The target is a helix-turn-helix domain-containing protein from Erysipelotrichales, and the sequence used may be just one domain of it. The binding site spans helical surfaces, adjoining loops and the C-terminal tail, mixing charged side chains with hydrophobic ones. The binder is a nanobody of 113 residues.

Target sequence: MSKTNKIKSLLALKGVKSVDYTYALGLSRPQALNTKYSRDAFSGDDLIRLAELTGTRLAFIDPRTREPLVLFEADDVKPKDTDD

Starting nanobody: EVQLVESGGGVVQPGGSLRLSCVASRILSKHSIMAWYRQTPGNQRDWLATIFPGSGPAYADSVKGRFTVSRDNAKNTVYLQMNSLRPEDTALYYCRDTPRGYWGQGTLVTVSS

Residues are numbered sequentially along each chain, without an antibody numbering scheme. Every structure and every effect on binding here is a computed prediction, and none has been measured.

At the start, the nanobody's CDR2 loop sits against the target's Val16, Lys17 and Asp20, while CDR1 meets the target's Tyr23. CDR3 and nearby framework residues face the target's Arg49, Glu52, Asp75 and tail. Mutations are always in the nanobody, and each design is built on and compared with the incumbent, the best design so far.

The first design makes Thr98→Val in CDR3, where threonine lies against the target's Glu52 and hydrogen-bonds to it. With this mutation in place, predicted binding rises, and the design becomes the incumbent. Valine keeps the contact with Glu52, and its backbone bonds to the target's Arg49. The two side chains are similar in shape, so the fit seems to matter more than the hydroxyl.

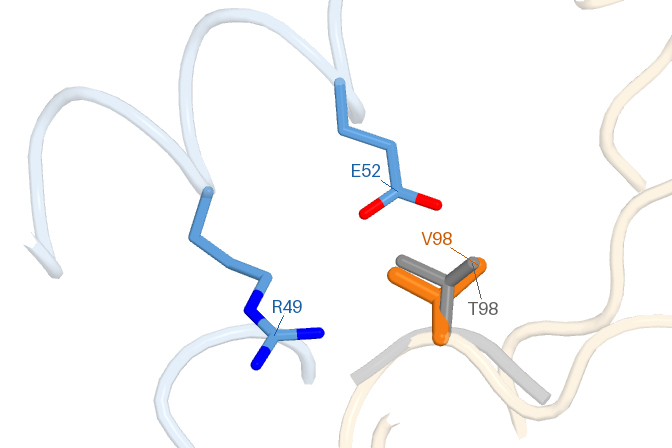
Thr98→Val beside the target's Arg49 and Glu52, with the old side chain gray, the new one orange and target residues blue. Throughout, dashed lines are the polar contacts of just the one model drawn; some don't hold up in repeat predictions, and the text doesn't count them.

Pro99→Ile replaces a CDR3 proline that rests on the target's Tyr23 and Ala24. Here the mutation lowers predicted binding. Isoleucine keeps Ala24 and reaches the target's Arg49, Glu52 and Leu53, but leaves Tyr23. The nanobody's His31 and Tyr37 also lose hydrogen bonds, suggesting that the new fit unsettles its neighbors.

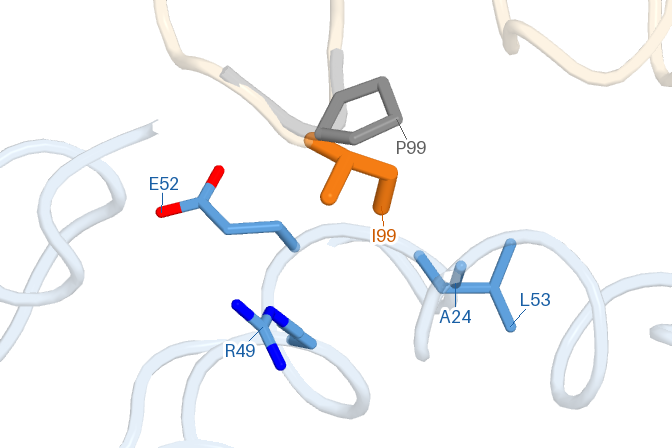
Pro99→Ile with the target's Ala24, Arg49, Glu52 and Leu53, the old binder overlaid on the new pose.

Next comes Gly54→Leu + Arg100→Asp + Gly101→Phe. In CDR2, Gly54 makes backbone hydrogen bonds to the target's Lys17 and Asp20. In CDR3, Arg100 bonds to the backbone of the target's Lys80 and pairs with its Asp83, while Gly101 grazes its Arg49 and Pro79. The predicted hold on the target is far looser, and no reliable bound arrangement emerges. Reversing a charge near the acidic tail could contribute, but the three mutations cannot be separated.

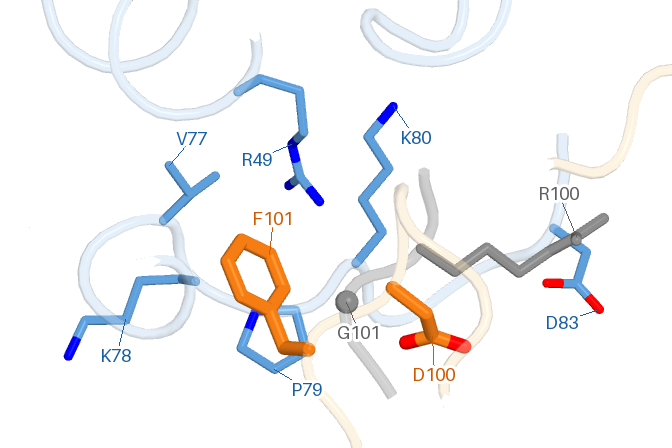
Gly101→Phe and Arg100→Asp overlaid on the earlier pose, near the target's Arg49, Pro79, Lys80 and Asp83.

Gly54→His changes only the glycine whose backbone bonds to the target's Lys17 and Asp20. Predicted affinity improves, making this the incumbent. Histidine preserves those bonds and lays its ring against the target's Val19 and Asp20, probably covering surface that glycine left bare.

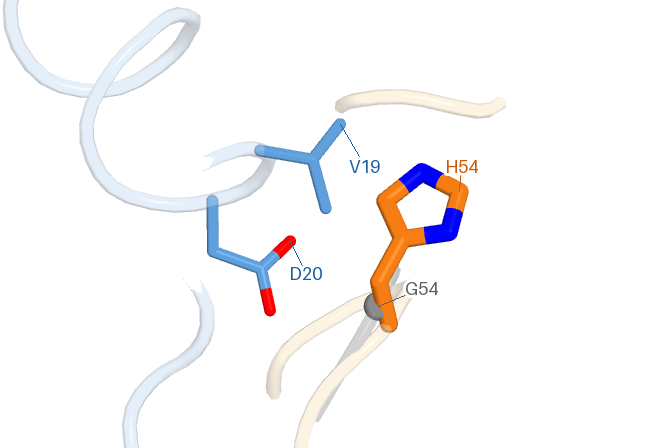
Gly54→His against the target's Val19 and Asp20.

Ser55→Lys alters a CDR2 serine that hydrogen-bonds to the backbone of the target's Lys17 and, through both side chain and backbone, to its Asp20. Incorporating lysine is predicted to reduce affinity sharply, and the binder's placement becomes uncertain. A positive charge might seem to suit Asp20, but a long side chain probably cannot reproduce serine's close-range bonds.

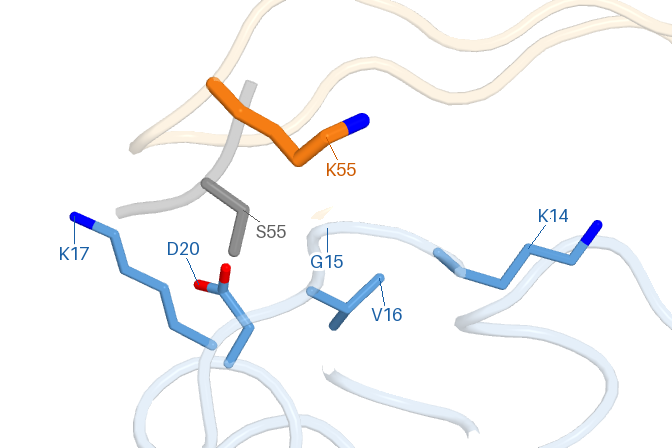
Ser55→Lys near the target's Val16, Lys17 and Asp20.

Phe52→Ile + Arg100→Trp + Gly101→Tyr changes both CDR2 and CDR3. Phe52 covers the target's Val16, Asp20 and Leu53, Arg100 bonds to the backbone of its Lys80, and Gly101 brushes its Pro79. With these mutations in place, predicted binding falls steeply. Tyrosine spreads over the target's Ala74, Asp75, Val77 and Pro79, but isoleucine loses Val16 and tryptophan makes only glancing contact. The losses may outweigh the added surface, though no one mutation can be blamed.

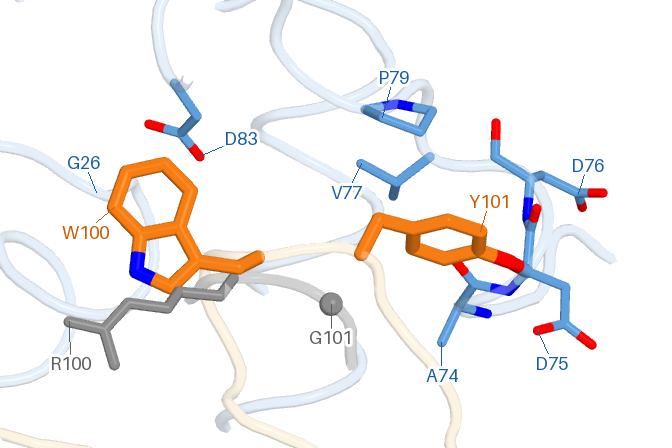
Gly101→Tyr and Arg100→Trp near the target's Gly26, Ala74, Asp75, Val77 and Pro79.

Phe52→Tyr + Ser55→Arg + Tyr102→Arg alters the same phenylalanine, the serine bonded to the target's Lys17 and Asp20, and a CDR3 tyrosine touching its Pro79 and Lys80. Here the mutations greatly lower predicted binding. Tyr52 bonds to the backbone of the target's Leu53, and Arg102 adds a salt bridge to its Asp81. Arg55, however, shifts to the target's Lys14 and Val16. Losing serine's bonds is a plausible cause, given the lysine result, but is not isolated.

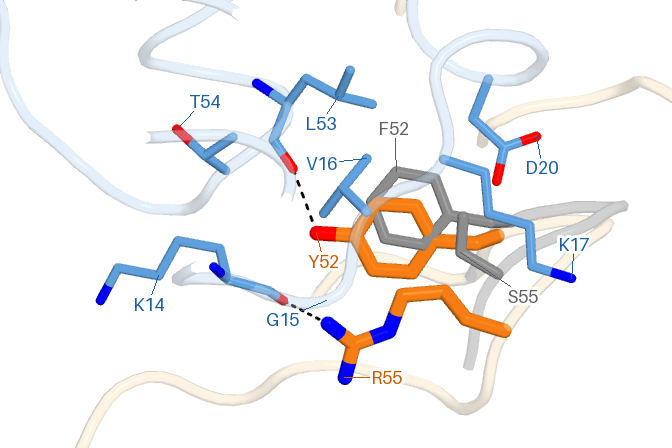
Ser55→Arg and Phe52→Tyr near the target's Lys14, Val16, Lys17, Asp20 and Leu53.

Pro99→Glu replaces the proline that touches the target's Tyr23 and Ala24 and now bonds through its backbone to the target's Arg49. The predicted hold is neither tighter nor looser, so proline stays. Glutamate lies against the target's Ala24 and Gly26 and forms a salt bridge with its Lys80, which may just offset leaving Tyr23 and Arg49.

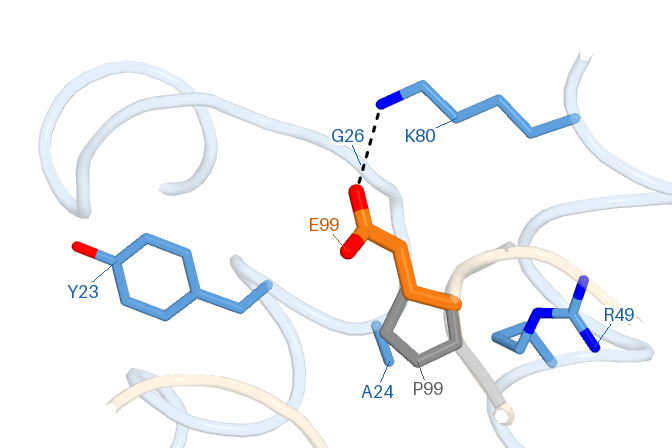
Pro99→Glu among the target's Tyr23, Ala24, Gly26, Arg49 and Lys80.

His54→Asn exchanges the ring lying on the target's Val19 and Asp20 for an amide. Predicted affinity is essentially unchanged, and the incumbent keeps histidine. Asparagine retains these contacts and adds a hydrogen bond to Asp20, while the nanobody's Pro99 loses its bond to the target's Arg49. A medium-sized polar side chain appears sufficient at position 54.

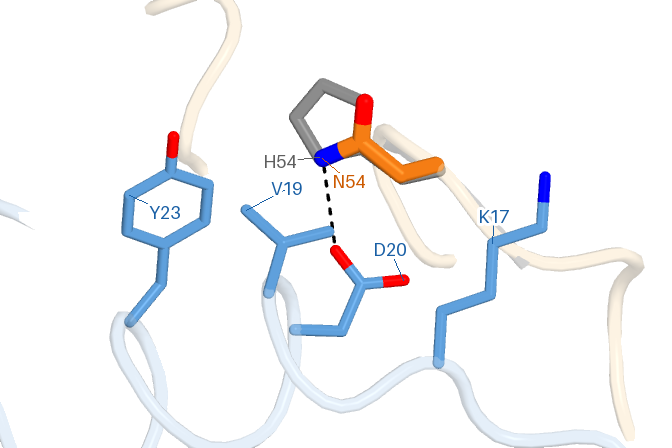
His54→Asn beside the target's Lys17, Val19 and Asp20.

Pro53→Ser + Pro99→Ile + Gly101→Glu replaces a CDR2 proline against the target's Asp20, the CDR3 proline at its Tyr23, Ala24 and Arg49, and the glycine skimming its Pro79. Incorporating the three is predicted to boost affinity, and all are carried into the new incumbent.

Ser53 hardly meets the target. Ile99 touches the target's Tyr23 and bonds through its backbone to Lys80. Glu101 forms a salt bridge with the target's Arg49, lies against Lys80 and bonds to that residue's backbone. An acid suits these basic neighbors, but its share of the gain is unknown. Isoleucine alone was unfavorable earlier, so its effect may depend on its surroundings.

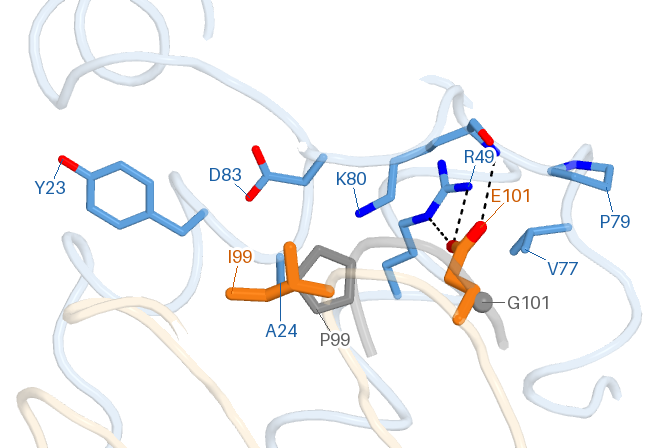
Pro99→Ile and Gly101→Glu with the target's Tyr23, Arg49, Pro79 and Lys80.

His31→Gly + Ser55→Gly + Gly56→Pro changes a CDR1 histidine against the target's Tyr23, the serine bonded to its Lys17 and Asp20, and a glycine just reaching its Gly15. With these in place, predicted binding drops heavily, and the complex cannot be modelled reliably. Removing two contacting side chains and stiffening CDR2 could each play a part.

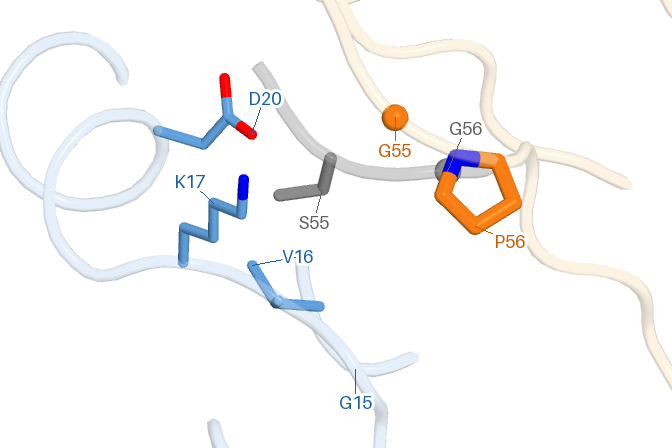
Ser55→Gly and Gly56→Pro overlaid on the earlier pose, near the target's Gly15, Lys17 and Asp20.

Ser55→Thr adds a methyl group to the side chain that bonds to the target's Lys17 and Asp20. Here the mutation lowers predicted binding severely, leaving no dependable docking position. The hydroxyl is still present, so the branch may crowd the site or turn that hydroxyl away from its partners.

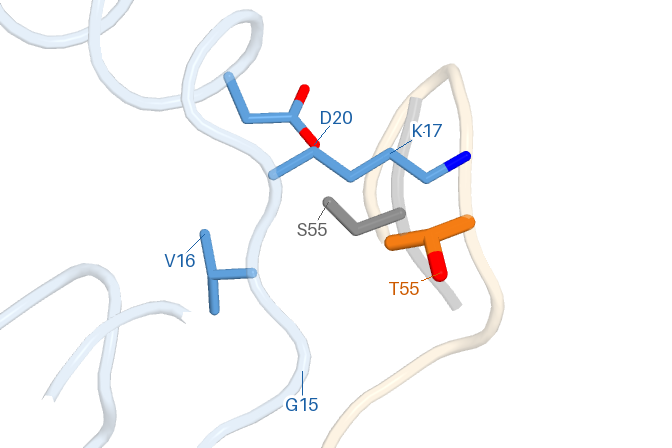
Ser55→Thr overlaid on the earlier pose, beside the target's Val16, Lys17 and Asp20.

Arg100→Leu replaces an arginine that has no persistent target contact in the incumbent. The predicted hold is much looser, and the binder finds no convincing placement. Direct contacts do not explain this. Arginine might support the loop's shape or offer general attraction to the acidic tail.

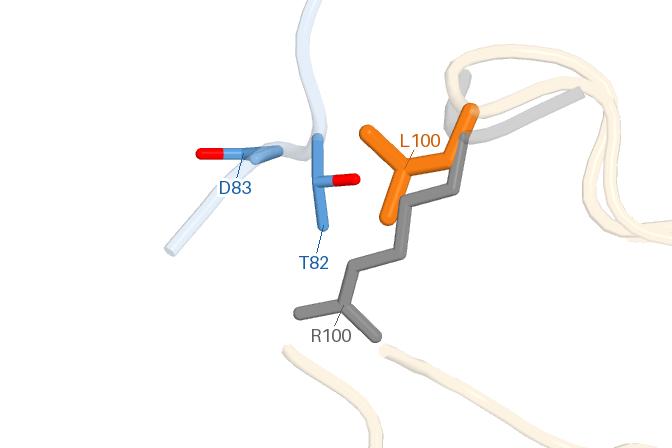
Arg100→Leu overlaid on the earlier pose, near the target's Thr82 and Asp83.

Ile99→Leu substitutes an isomer for the residue touching the target's Tyr23 and bonding to its Lys80. Predicted affinity is greatly reduced. Leucine contacts the target's Tyr23 and Ala24, but the bond to Lys80 disappears, and the nanobody's Glu101 lets go of Lys80 too. Moving the side-chain branch may shift CDR3 away from the tail.

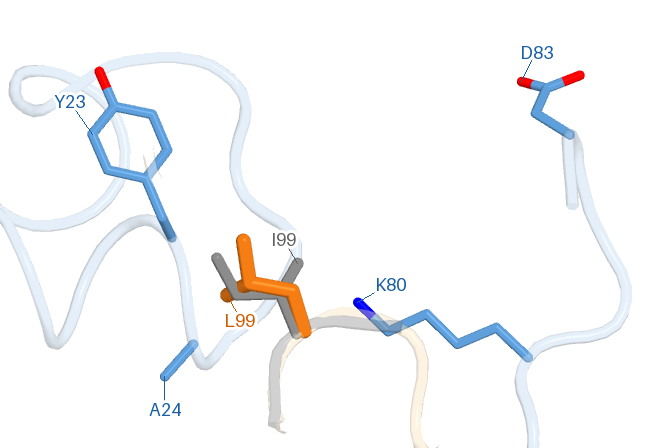
Ile99→Leu among the target's Tyr23, Ala24, Lys80 and Asp83.

His54→Gly + Ile99→Pro + Glu101→Gly restores three starting residues. The outgoing ones contact the target at Val19 and Asp20, at Tyr23 and Lys80, and at Arg49 and Lys80, respectively. Incorporating these reversions is predicted to reduce affinity substantially. Some earlier contacts with the target's Tyr23 and Ala24 return, but these positions lose Val19, Lys80 and the Arg49 salt bridge. This supports the three outgoing residues as a group and suggests that Ser53 cannot sustain the gain without them.

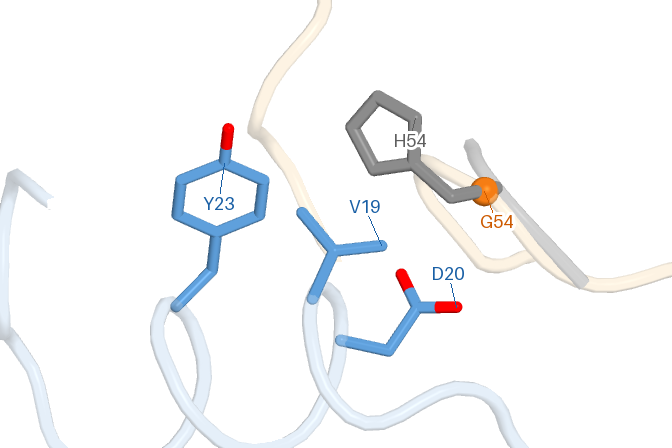
His54→Gly beside the target's Val19, Asp20 and Tyr23.

Arg96→Lys changes a CDR3 arginine that lies along the target's Glu52 and forms a salt bridge with it. With lysine in place, predicted binding falls. The bridge survives, but the close packing goes and the charge sits near the target's positive Arg49. The nanobody's Ile99 and Glu101 also lose their bonds to the target's Lys80. Arginine's broad, flat tip probably fits better here.

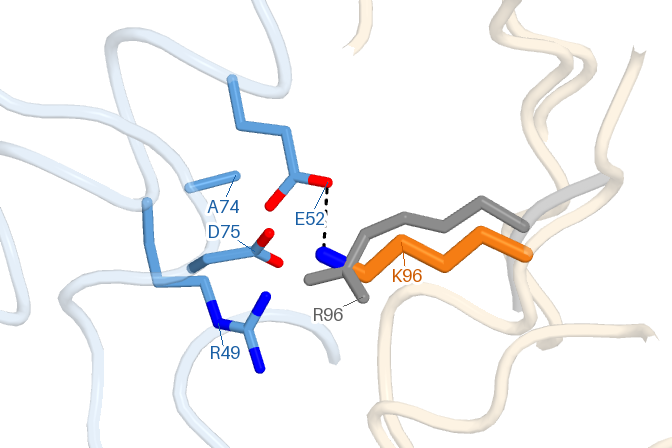
Arg96→Lys near the target's Arg49, Glu52 and Asp75.

Ile99→Met + Arg100→Ser + Glu101→Phe rewrites the middle of CDR3. Ile99 touches the target's Tyr23 and Lys80, Arg100 has no lasting partner, and Glu101 engages the target's Arg49 and Lys80. Here the mutations lower predicted binding by a wide margin. Methionine keeps Tyr23, serine only brushes Arg49, and phenylalanine settles on the target's Val77, Lys78 and Pro79. The new packing apparently cannot replace the lost polar links, though individual effects are unresolved.

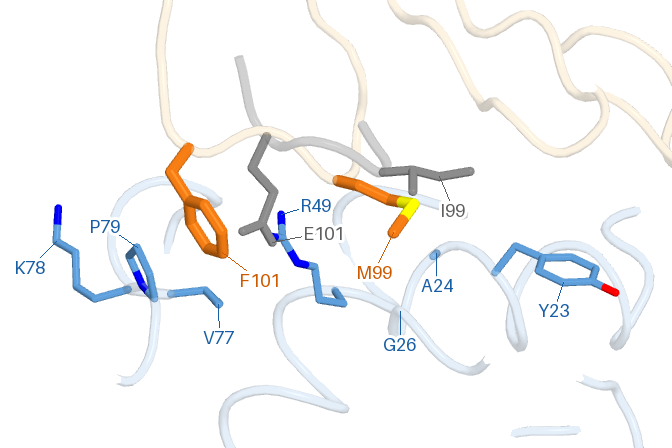
Glu101→Phe and Ile99→Met near the target's Tyr23, Arg49, Val77, Lys78 and Pro79.

His54→Arg puts a long, charged side chain where histidine rests on the target's Val19 and Asp20. The predicted hold is far looser. Arginine keeps Val19 and the backbone bond to Asp20, but neither lies against that aspartate nor forms a salt bridge with it. It may be too long or too close to the target's Lys17, although the modest contact changes do not explain so large a drop.

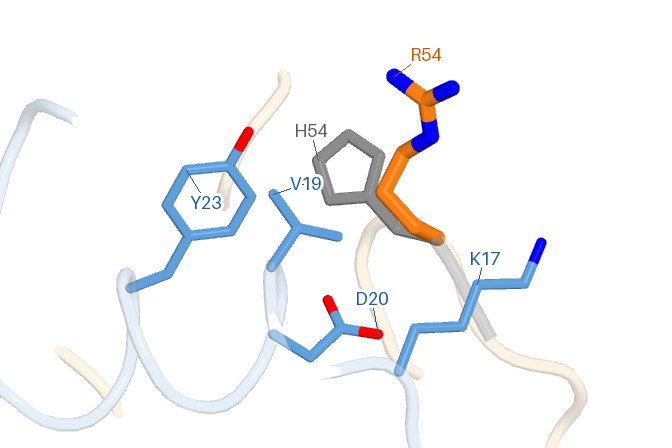
His54→Arg near the target's Lys17, Val19 and Asp20.

Ser55→Pro replaces the serine whose side chain and backbone bond to the target at Lys17 and Asp20. Predicted affinity is sharply reduced, with no trustworthy bound structure. Proline has neither a hydroxyl nor a backbone NH, so it probably cannot keep these bonds.

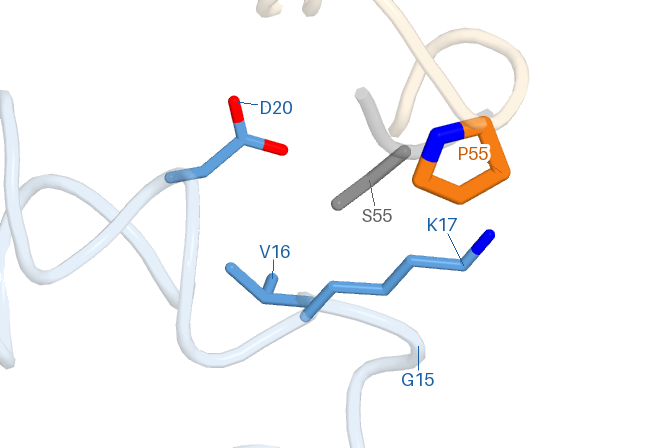
Ser55→Pro overlaid on the earlier pose, near the target's Val16, Lys17 and Asp20.

The best design overall is the remaining incumbent, carrying Pro53→Ser + Gly54→His + Thr98→Val + Pro99→Ile + Gly101→Glu. It is predicted to bind far better than the start, and its interface is modelled with confidence.

Final nanobody: EVQLVESGGGVVQPGGSLRLSCVASRILSKHSIMAWYRQTPGNQRDWLATIFSHSGPAYADSVKGRFTVSRDNAKNTVYLQMNSLRPEDTALYYCRDVIREYWGQGTLVTVSS

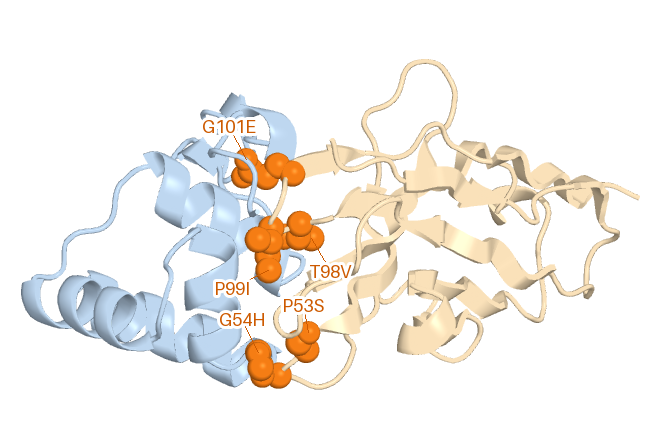
The whole final complex, with the target pale blue, the binder pale orange and side chains that differ from the start as orange spheres.

Against this target, the predictions favor a closely fitted CDR2. Serine at position 55 bonds to the target's Lys17 and Asp20, and every design replacing it fares far worse. Position 54 suits a medium-sized polar residue, histidine or asparagine, over the target's Val19 and Asp20. Phe52 covers the target's Val16 and Leu53, though it is only ever replaced alongside other mutations.

In CDR3, they favor arginine at 96 and valine at 98 against the target's Glu52, with arginine retained at 100. Isoleucine at 99 and glutamate at 101, adopted together with Ser53, link the target's Tyr23, Arg49 and Lys80. The framework supplies further contacts that no mutation probes: Tyr37 to the target's Glu52, Gln44 to its Arg57 and Glu73, and Arg45 and Trp103 to its Asp75.

The predictions argue against long positive side chains at 54 or 55, and against trading polar links in CDR3 for aromatic bulk. They also warn against assuming that a similar residue will serve, since threonine at 55, lysine at 96 and leucine at 99 each weaken modelled binding.